Student: The target is the YchJ-like middle NTF2-like domain-containing protein from Rheinheimera.

Target sequence: MNCYCQSGRDFDDCCQLFIQGQQLPATAEQLMRSRFSAYCDGSDVAMQYVANSYHPLSQVDNPVDEITAFSKAAHFIGLQVIDVSDELLLPESLQQRLLDGAAGDTLSYGTVHFKVQFIMQDKLHLLEETSRFIKTNLCWSYLDGTLWDHPAQKLSRNDSCPCQSGKKYKNCRPHRIAGQDL

Starting minibinder: MSEKQKKLMEKLKQAPGQAAKGLLIVLEDEKLAEELYEIVKDMPVREAVKEIFEELARRREERAQ

Here is the predicted structure of the unmutated complex.
Amino acid sequence: MNCYCQSGRDFDDCCQLFIQGQQLPATAEQLMRSRFSAYCDGSDVAMQYVANSYHPLSQVDNPVDEITAFSKAAHFIGLQVIDVSDELLLPESLQQRLLDGAAGDTLSYGTVHFKVQFIMQDKLHLLEETSRFIKTNLCWSYLDGTLWDHPAQKLSRNDSCPCQSGKKYKNCRPHRIAGQDL
Amino acid sequence: MSEKQKKLMEKLKQAPGQAAKGLLIVLEDEKLAEELYEIVKDMPVREAVKEIFEELARRREERAQ
Repeated sequence: MNCYCQSGRDFDDCCQLFIQGQQLPATAEQLMRSRFSAYCDGSDVAMQYVANSYHPLSQVDNPVDEITAFSKAAHFIGLQVIDVSDELLLPESLQQRLLDGAAGDTLSYGTVHFKVQFIMQDKLHLLEETSRFIKTNLCWSYLDGTLWDHPAQKLSRNDSCPCQSGKKYKNCRPHRIAGQDL
Repeated sequence: MSEKQKKLMEKLKQAPGQAAKGLLIVLEDEKLAEELYEIVKDMPVREAVKEIFEELARRREERAQ
């Protein structure tokens, strides 16, 4: 099947490699795409991958049971990566927090600006975020993000589904439900 | 914005984590927010976040059938 992250690659050759631990994401973009794909997949392995991919500073605030509950509530249908910035200077606000006990570690900083479409409660939502990523000792982690506000779009049962499956909304089963029925 | 919706959104703004930020987007729906407020109004904020998503997941699963 095509990867959820809409890279145009097969899932098993794209984000699944990271989710199953066969490779580490080499870039913040690969990590972000794989986190999105994991939310779409919704398996226990995928949910634990998302939880483990948080930077330690953020892990306590993002327990796997909240991640799982969100993944089950939302029907994720699209991802668009808008901009990626690597090799940024570490913001001063983060220097004390990130370097405290990281003596001798190699640190890289990056951002990803993206849009996610998801359906929840018969509305199409657009989540737009600029996310911050840290690479420590060759391992990228997700720190947090800044969101933009977007009005939701109401969906009617007979509208074409926004996922572009060619089905009416009432007939379009979520991609997660298919993956959960294996 | 109704008083129930305002109370729920104020409660969730105090929640840490990414999931609560996602709920603030969804809960701009006044009717939905009022329904969910009645379910979680007496819960601590972290418990409320989880319960809201579990209720929404339950509704999604019922609708898919």

Tutor: All structures and binding effects here are computed predictions, not measurements.

Student: Binder Q18 rests against target Y142 and makes a backbone hydrogen bond to target N62. How would binding shift with Q to P at position 18?

Tutor: It would likely weaken sharply. P18 meets target Y54, but both earlier contacts go. Proline lacks a backbone NH and restricts the chain, which probably costs the bond to N62.

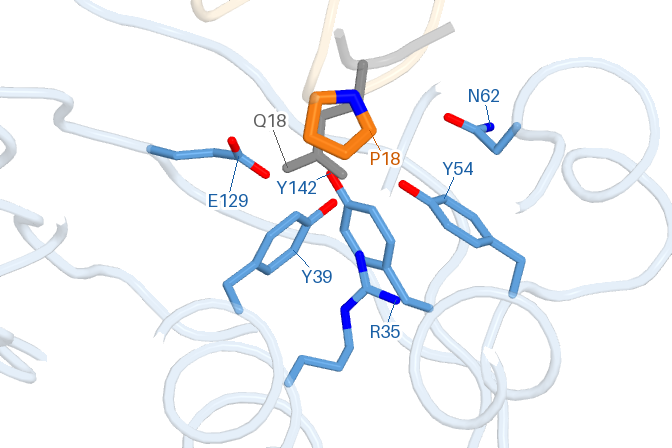
Q to P at position 18, with the old side chain gray, the new one orange, and target residues including Y54, N62 and Y142 blue. Only one of the repeated predictions is pictured each time, with dashes for its possible hydrogen bonds; the description keeps to bonds found in a majority of the models.

Student: Binder K50 lies against target D65 and forms a salt bridge with it. What does K to R at position 50 do to affinity?

Tutor: Predicted affinity holds steady. R50 keeps the bridge, so either positive side chain seems to serve, although binder K21 and R46 lose their links to target G145 and D61.

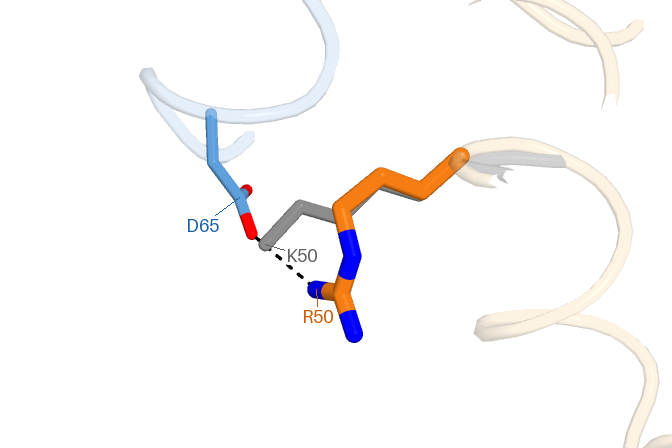
K to R at position 50, beside target D65.

Student: Binder D29, in a loop, forms a salt bridge with target K123. Does D to M at position 29 compromise binding?

Tutor: Yes, severely, in the prediction. The variant cannot be placed reliably on the target, so its contacts are unknown. Removing the charge that pairs with K123 is a plausible cause.

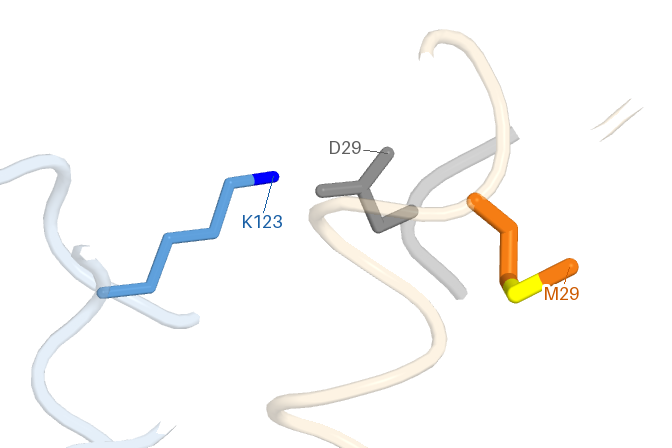
D to M at position 29, overlaid on the earlier design's pose near target K123.

Student: If D to S at position 29, at that same salt bridge, were the only difference, would binding remain the same?

Tutor: No, it is expected to decrease. S29 only grazes target K123, and binder K21 and A64 lose hydrogen bonds. A large and a small neutral replacement both do worse, suggesting that the negative charge matters.

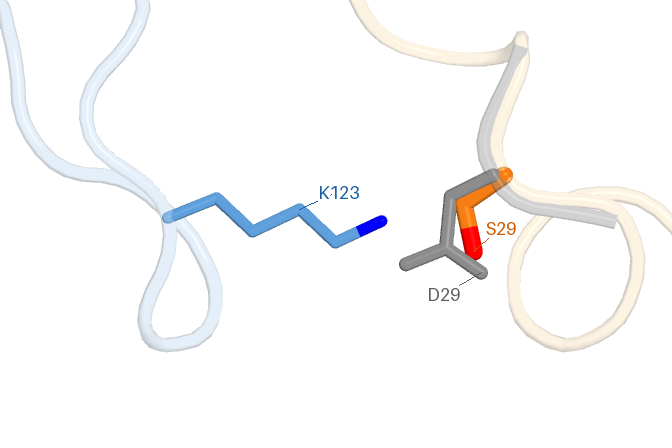
D to S at position 29, beside target K123.

Student: Back to binder Q18 and its contacts with target N62 and Y142. How would binding shift with Q to A at position 18?

Tutor: It would probably not shift. A18 gives up Y142 but retains the backbone bond to N62. Taken with proline, this suggests that the backbone matters more here than the side chain.

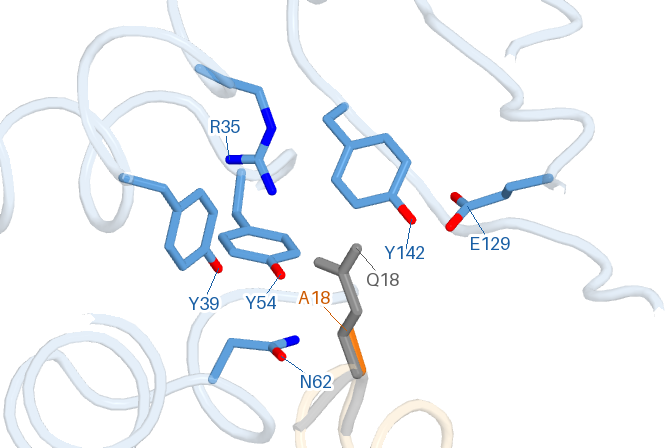
Q to A at position 18, with target residues including N62 and Y142.

Student: Binder E28, in helix 2, sits near target D149, another negative charge. What does E to W at position 28 do to affinity?

Tutor: It lowers predicted affinity. W28 finds no lasting partner, binder K50 stops nestling against target D65, and binder A64 loses its bond to target R173. Any relief from repulsion apparently fails to pay for a bulky ring with nowhere to settle.

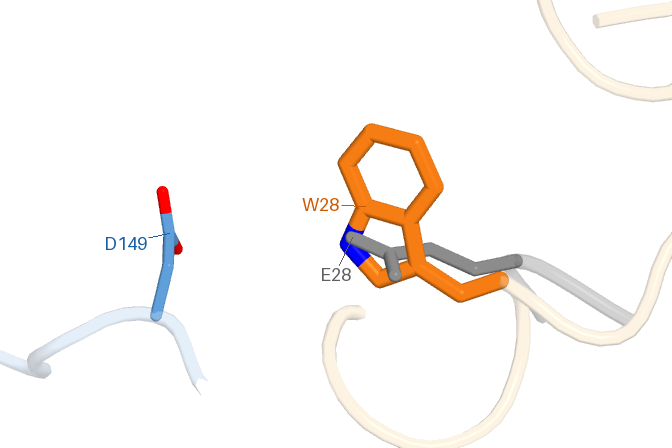
E to W at position 28, near target D149.

Student: Binder R63, late in helix 4, forms a salt bridge with target D122. Does R to A at position 63 compromise binding?

Tutor: No, it is predicted to match the current lead, still the starting design. A63 loses the bridge and just brushes target R176, so that charge pair looks dispensable.

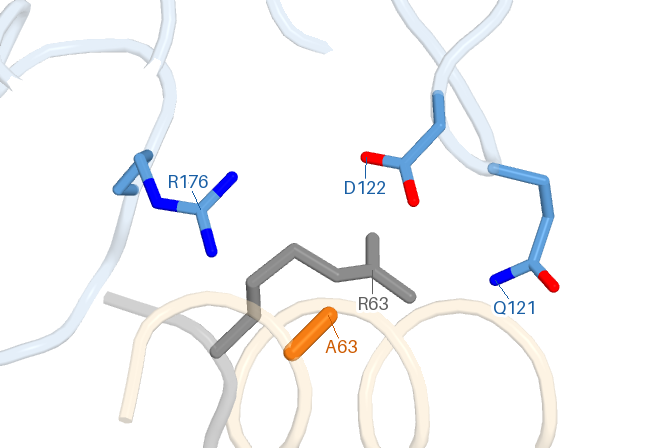
R to A at position 63, with target Q121, D122 and R176.

Student: Binder E61 only skims target I177. With E to D at position 61 alone, would binding remain the same?

Tutor: Yes, modelled binding is about the same. The shorter acid skims target A178 instead. Some contacts shift elsewhere, but this position seems peripheral.

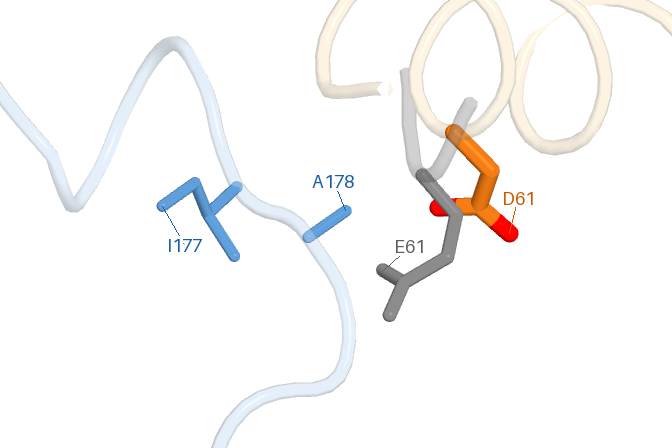
E to D at position 61, near target I177 and A178.

Student: How would binding shift with E to A at position 61, which removes that acid near target I177?

Tutor: Probably not at all. A61 makes no persistent contact, which fits a position that contributes little.

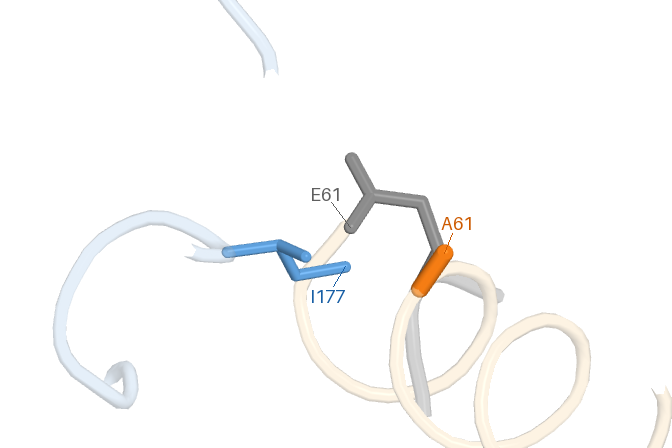
E to A at position 61, near target I177.

Student: Binder A15 sits in a loop with no regular partner on the target. What does A to R at position 15 do to affinity?

Tutor: It raises predicted affinity, and this variant becomes the current lead. R15 forms a salt bridge with target E66, which binder V49 now also touches, while binder R46 lets go of target V60 and D61. The long, positive side chain probably helps by reaching an acidic patch that alanine cannot.

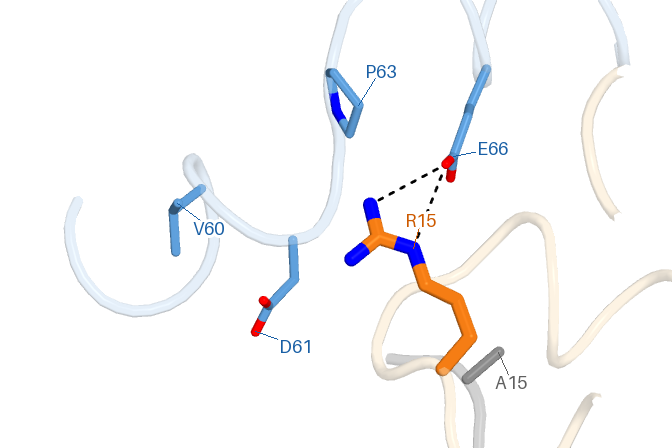
A to R at position 15, with target V60, D61, P63 and E66.

Student: Binder A19, in helix 2, lightly touches target N62 and E66. With R15 carried forward, does A to N at position 19 compromise binding?

Tutor: Yes, the predicted loss is large. N19 hydrogen-bonds to target Y39 and leans on target F70. However, binder Q18 trades hydrogen bonds with target R35 and Y54 for one with Y142, and binder K21 loses its bond to target G145. A polar amide may be costly to bury here and may unsettle its neighbors.

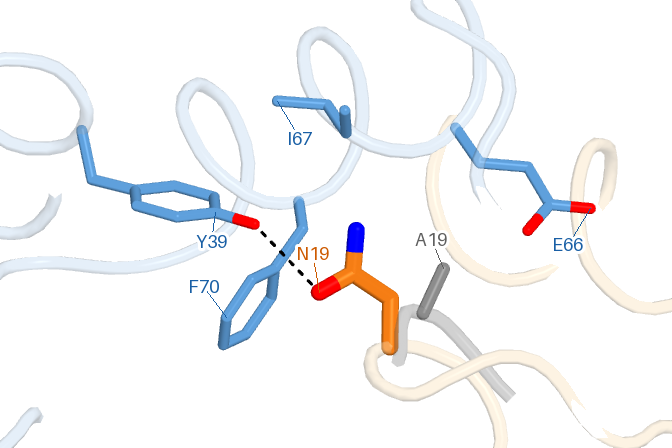
A to N at position 19, among target Y39, E66, I67 and F70.

Student: Binder R59, in helix 4, lies along target Q121 and hydrogen-bonds to it. If R to V at position 59 were the only difference from the current lead, would binding remain the same?

Tutor: No, it is expected to fall steeply, and no dependable bound arrangement emerges. Valine's side chain cannot make that hydrogen bond and suits helices less well, either of which could contribute.

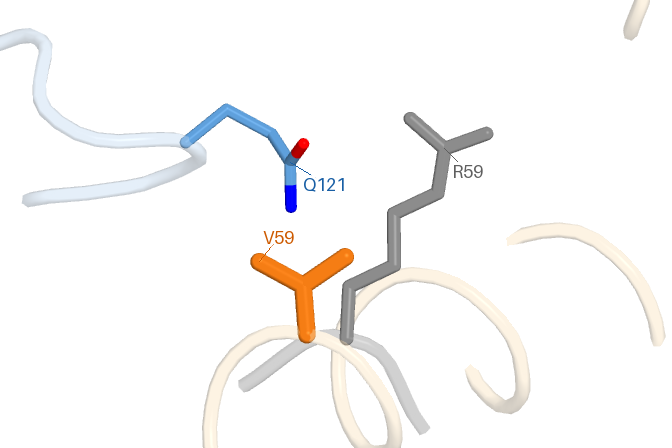
R to V at position 59, overlaid on the earlier design's pose beside target Q121.

Student: Binder G17, in a loop, makes glancing contact with target D61 and N62. How would binding shift with G to K at position 17?

Tutor: It would likely weaken greatly. The complex is too uncertain to read contacts from. Despite the nearby acid, the loop may need glycine's small size or its unusual backbone angles.

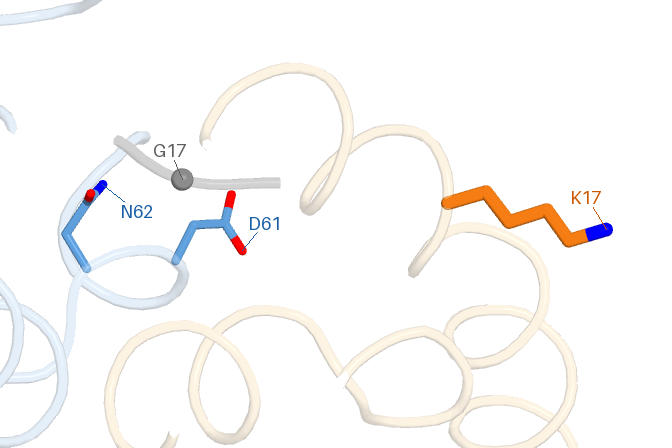
G to K at position 17, overlaid on the earlier design's pose near target D61 and N62.

Student: Binder A19 still just brushes target N62 and E66. What does A to L at position 19 do to affinity?

Tutor: It raises computed affinity, so L19 joins R15 in the current lead. Leucine fits against target E66, I67 and F70, probably filling a largely nonpolar space that alanine leaves open. Binder Q18 gains a hydrogen bond to the backbone of target G145 and again loses those to R35 and Y54, so their loss alone is unlikely to explain the asparagine result.

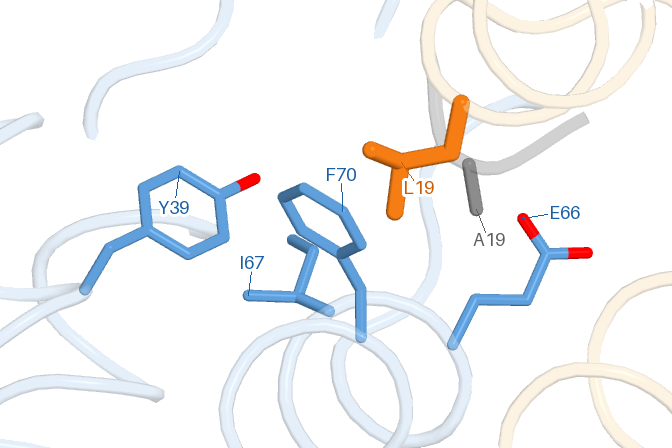
A to L at position 19, among target Y39, E66, I67 and F70.

Student: Binder E28 remains close to the like charge of target D149. Does E to G at position 28 compromise binding relative to the current lead?

Tutor: Yes, predicted binding is far weaker, with no trustworthy placement on the target. Glycine may loosen the end of helix 2. As with tryptophan, removing the charge brings no net benefit.

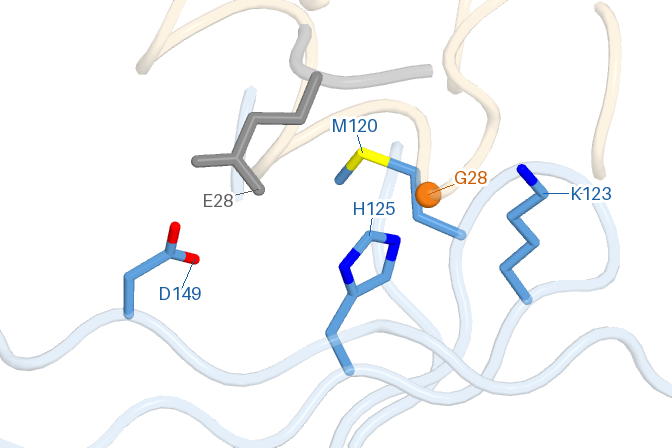
E to G at position 28, overlaid on the earlier design's pose with target M120, K123, H125 and D149.

Student: Binder R60 hydrogen-bonds to the backbone of target K72 and A74 and lies against target A73, H75 and P174. With only R to K at position 60, would binding remain the same?

Tutor: Yes, roughly, by the prediction, and the current lead keeps R60. K60 loses H75 and P174 and sits near the positive target R176, but it preserves the hydrogen bonds and the A73 contact, which may be what counts.

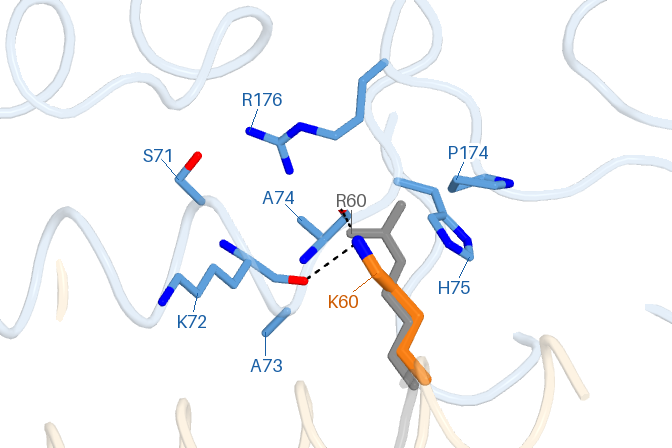
R to K at position 60, with target residues including K72, A73, A74 and R176.

Student: Binder L27, in helix 2, has no sustained contact with the target. How would binding shift with L to K at position 27?

Tutor: It would probably become much weaker. K27 gains a salt bridge with target D149, yet binder Q18 and K21 lose their hydrogen bonds to target G145. Leucine may support the binder's own fold, or the new bridge may pull the helix out of position.

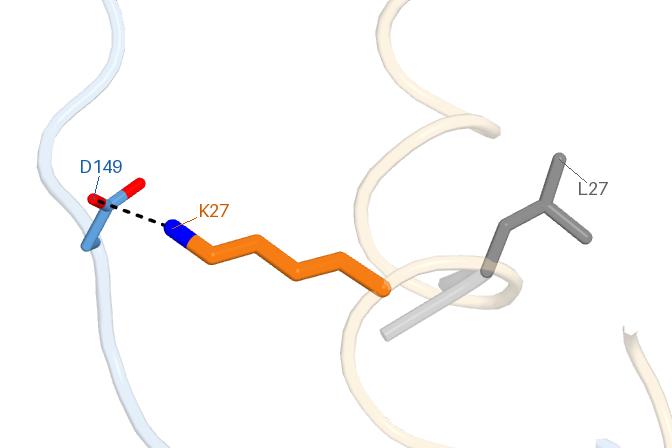
L to K at position 27, near target D149.

Student: Binder L19 sits against target E66, I67 and F70. What does L to R at position 19 do to affinity?

Tutor: It lowers predicted affinity greatly. R19 forms a salt bridge with target E66, hydrogen-bonds to target Y54 and N62, and still touches F70. But the I67 contact goes, binder P16 leaves target D61, and binder Q18 loses its backbone bond to N62. As with asparagine, new polar bonds seem a poor substitute for a nonpolar fit.

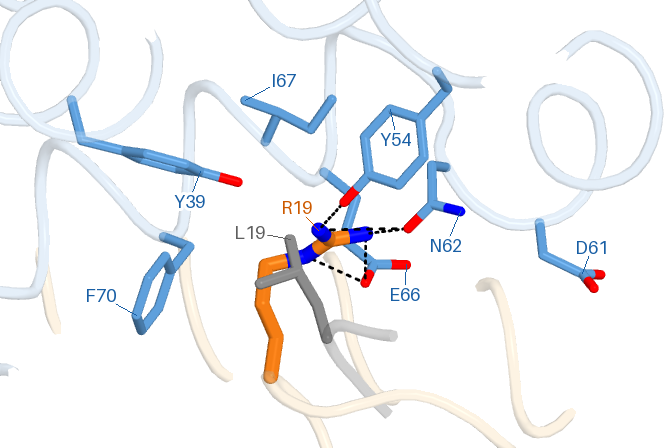
L to R at position 19, with target residues including Y54, N62, E66, I67 and F70.

Student: Which design ranks highest overall?

Tutor: The one combining A to R at position 15 with A to L at position 19. It is predicted to bind far better than the start, with a confidently modelled interface.

Its sequence: MSEKQKKLMEKLKQRPGQLAKGLLIVLEDEKLAEELYEIVKDMPVREAVKEIFEELARRREERAQ

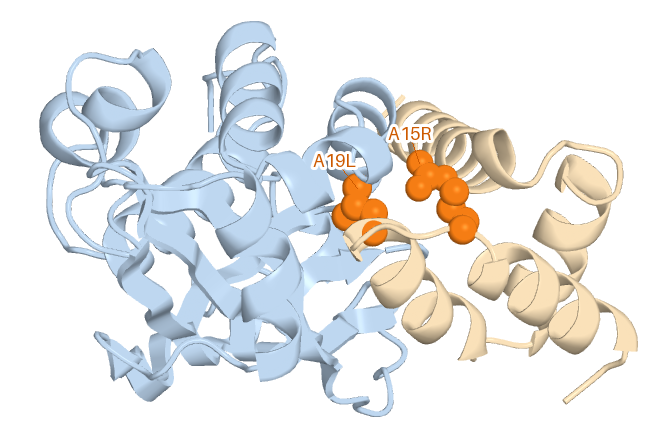
The final complex, with the target pale blue, the binder pale orange, and the changed side chains R15 and L19 as orange spheres.

Student: What does this target want from a binder?

Tutor: The predictions favor a nonpolar side chain such as leucine at binder position 19, against target I67 and F70. In the modelled complex, binder V26, F53 and L56 extend the nonpolar contact across target F70, F118 and M120, though no variant tests them.

They also favor a positive residue at binder position 15 for target E66, an acid at 29 for target K123, and arginine over valine at 59 for target Q121. Lysine and arginine both serve at binder positions 50 and 60, while 18, 61 and 63 each tolerate alanine in the starting design.

On the binder, the predictions argue against proline at 18, asparagine or arginine at 19, lysine in place of G17 or L27, and tryptophan or glycine at 28. Even a new salt bridge can accompany weaker predicted binding when the contacts around it are disturbed.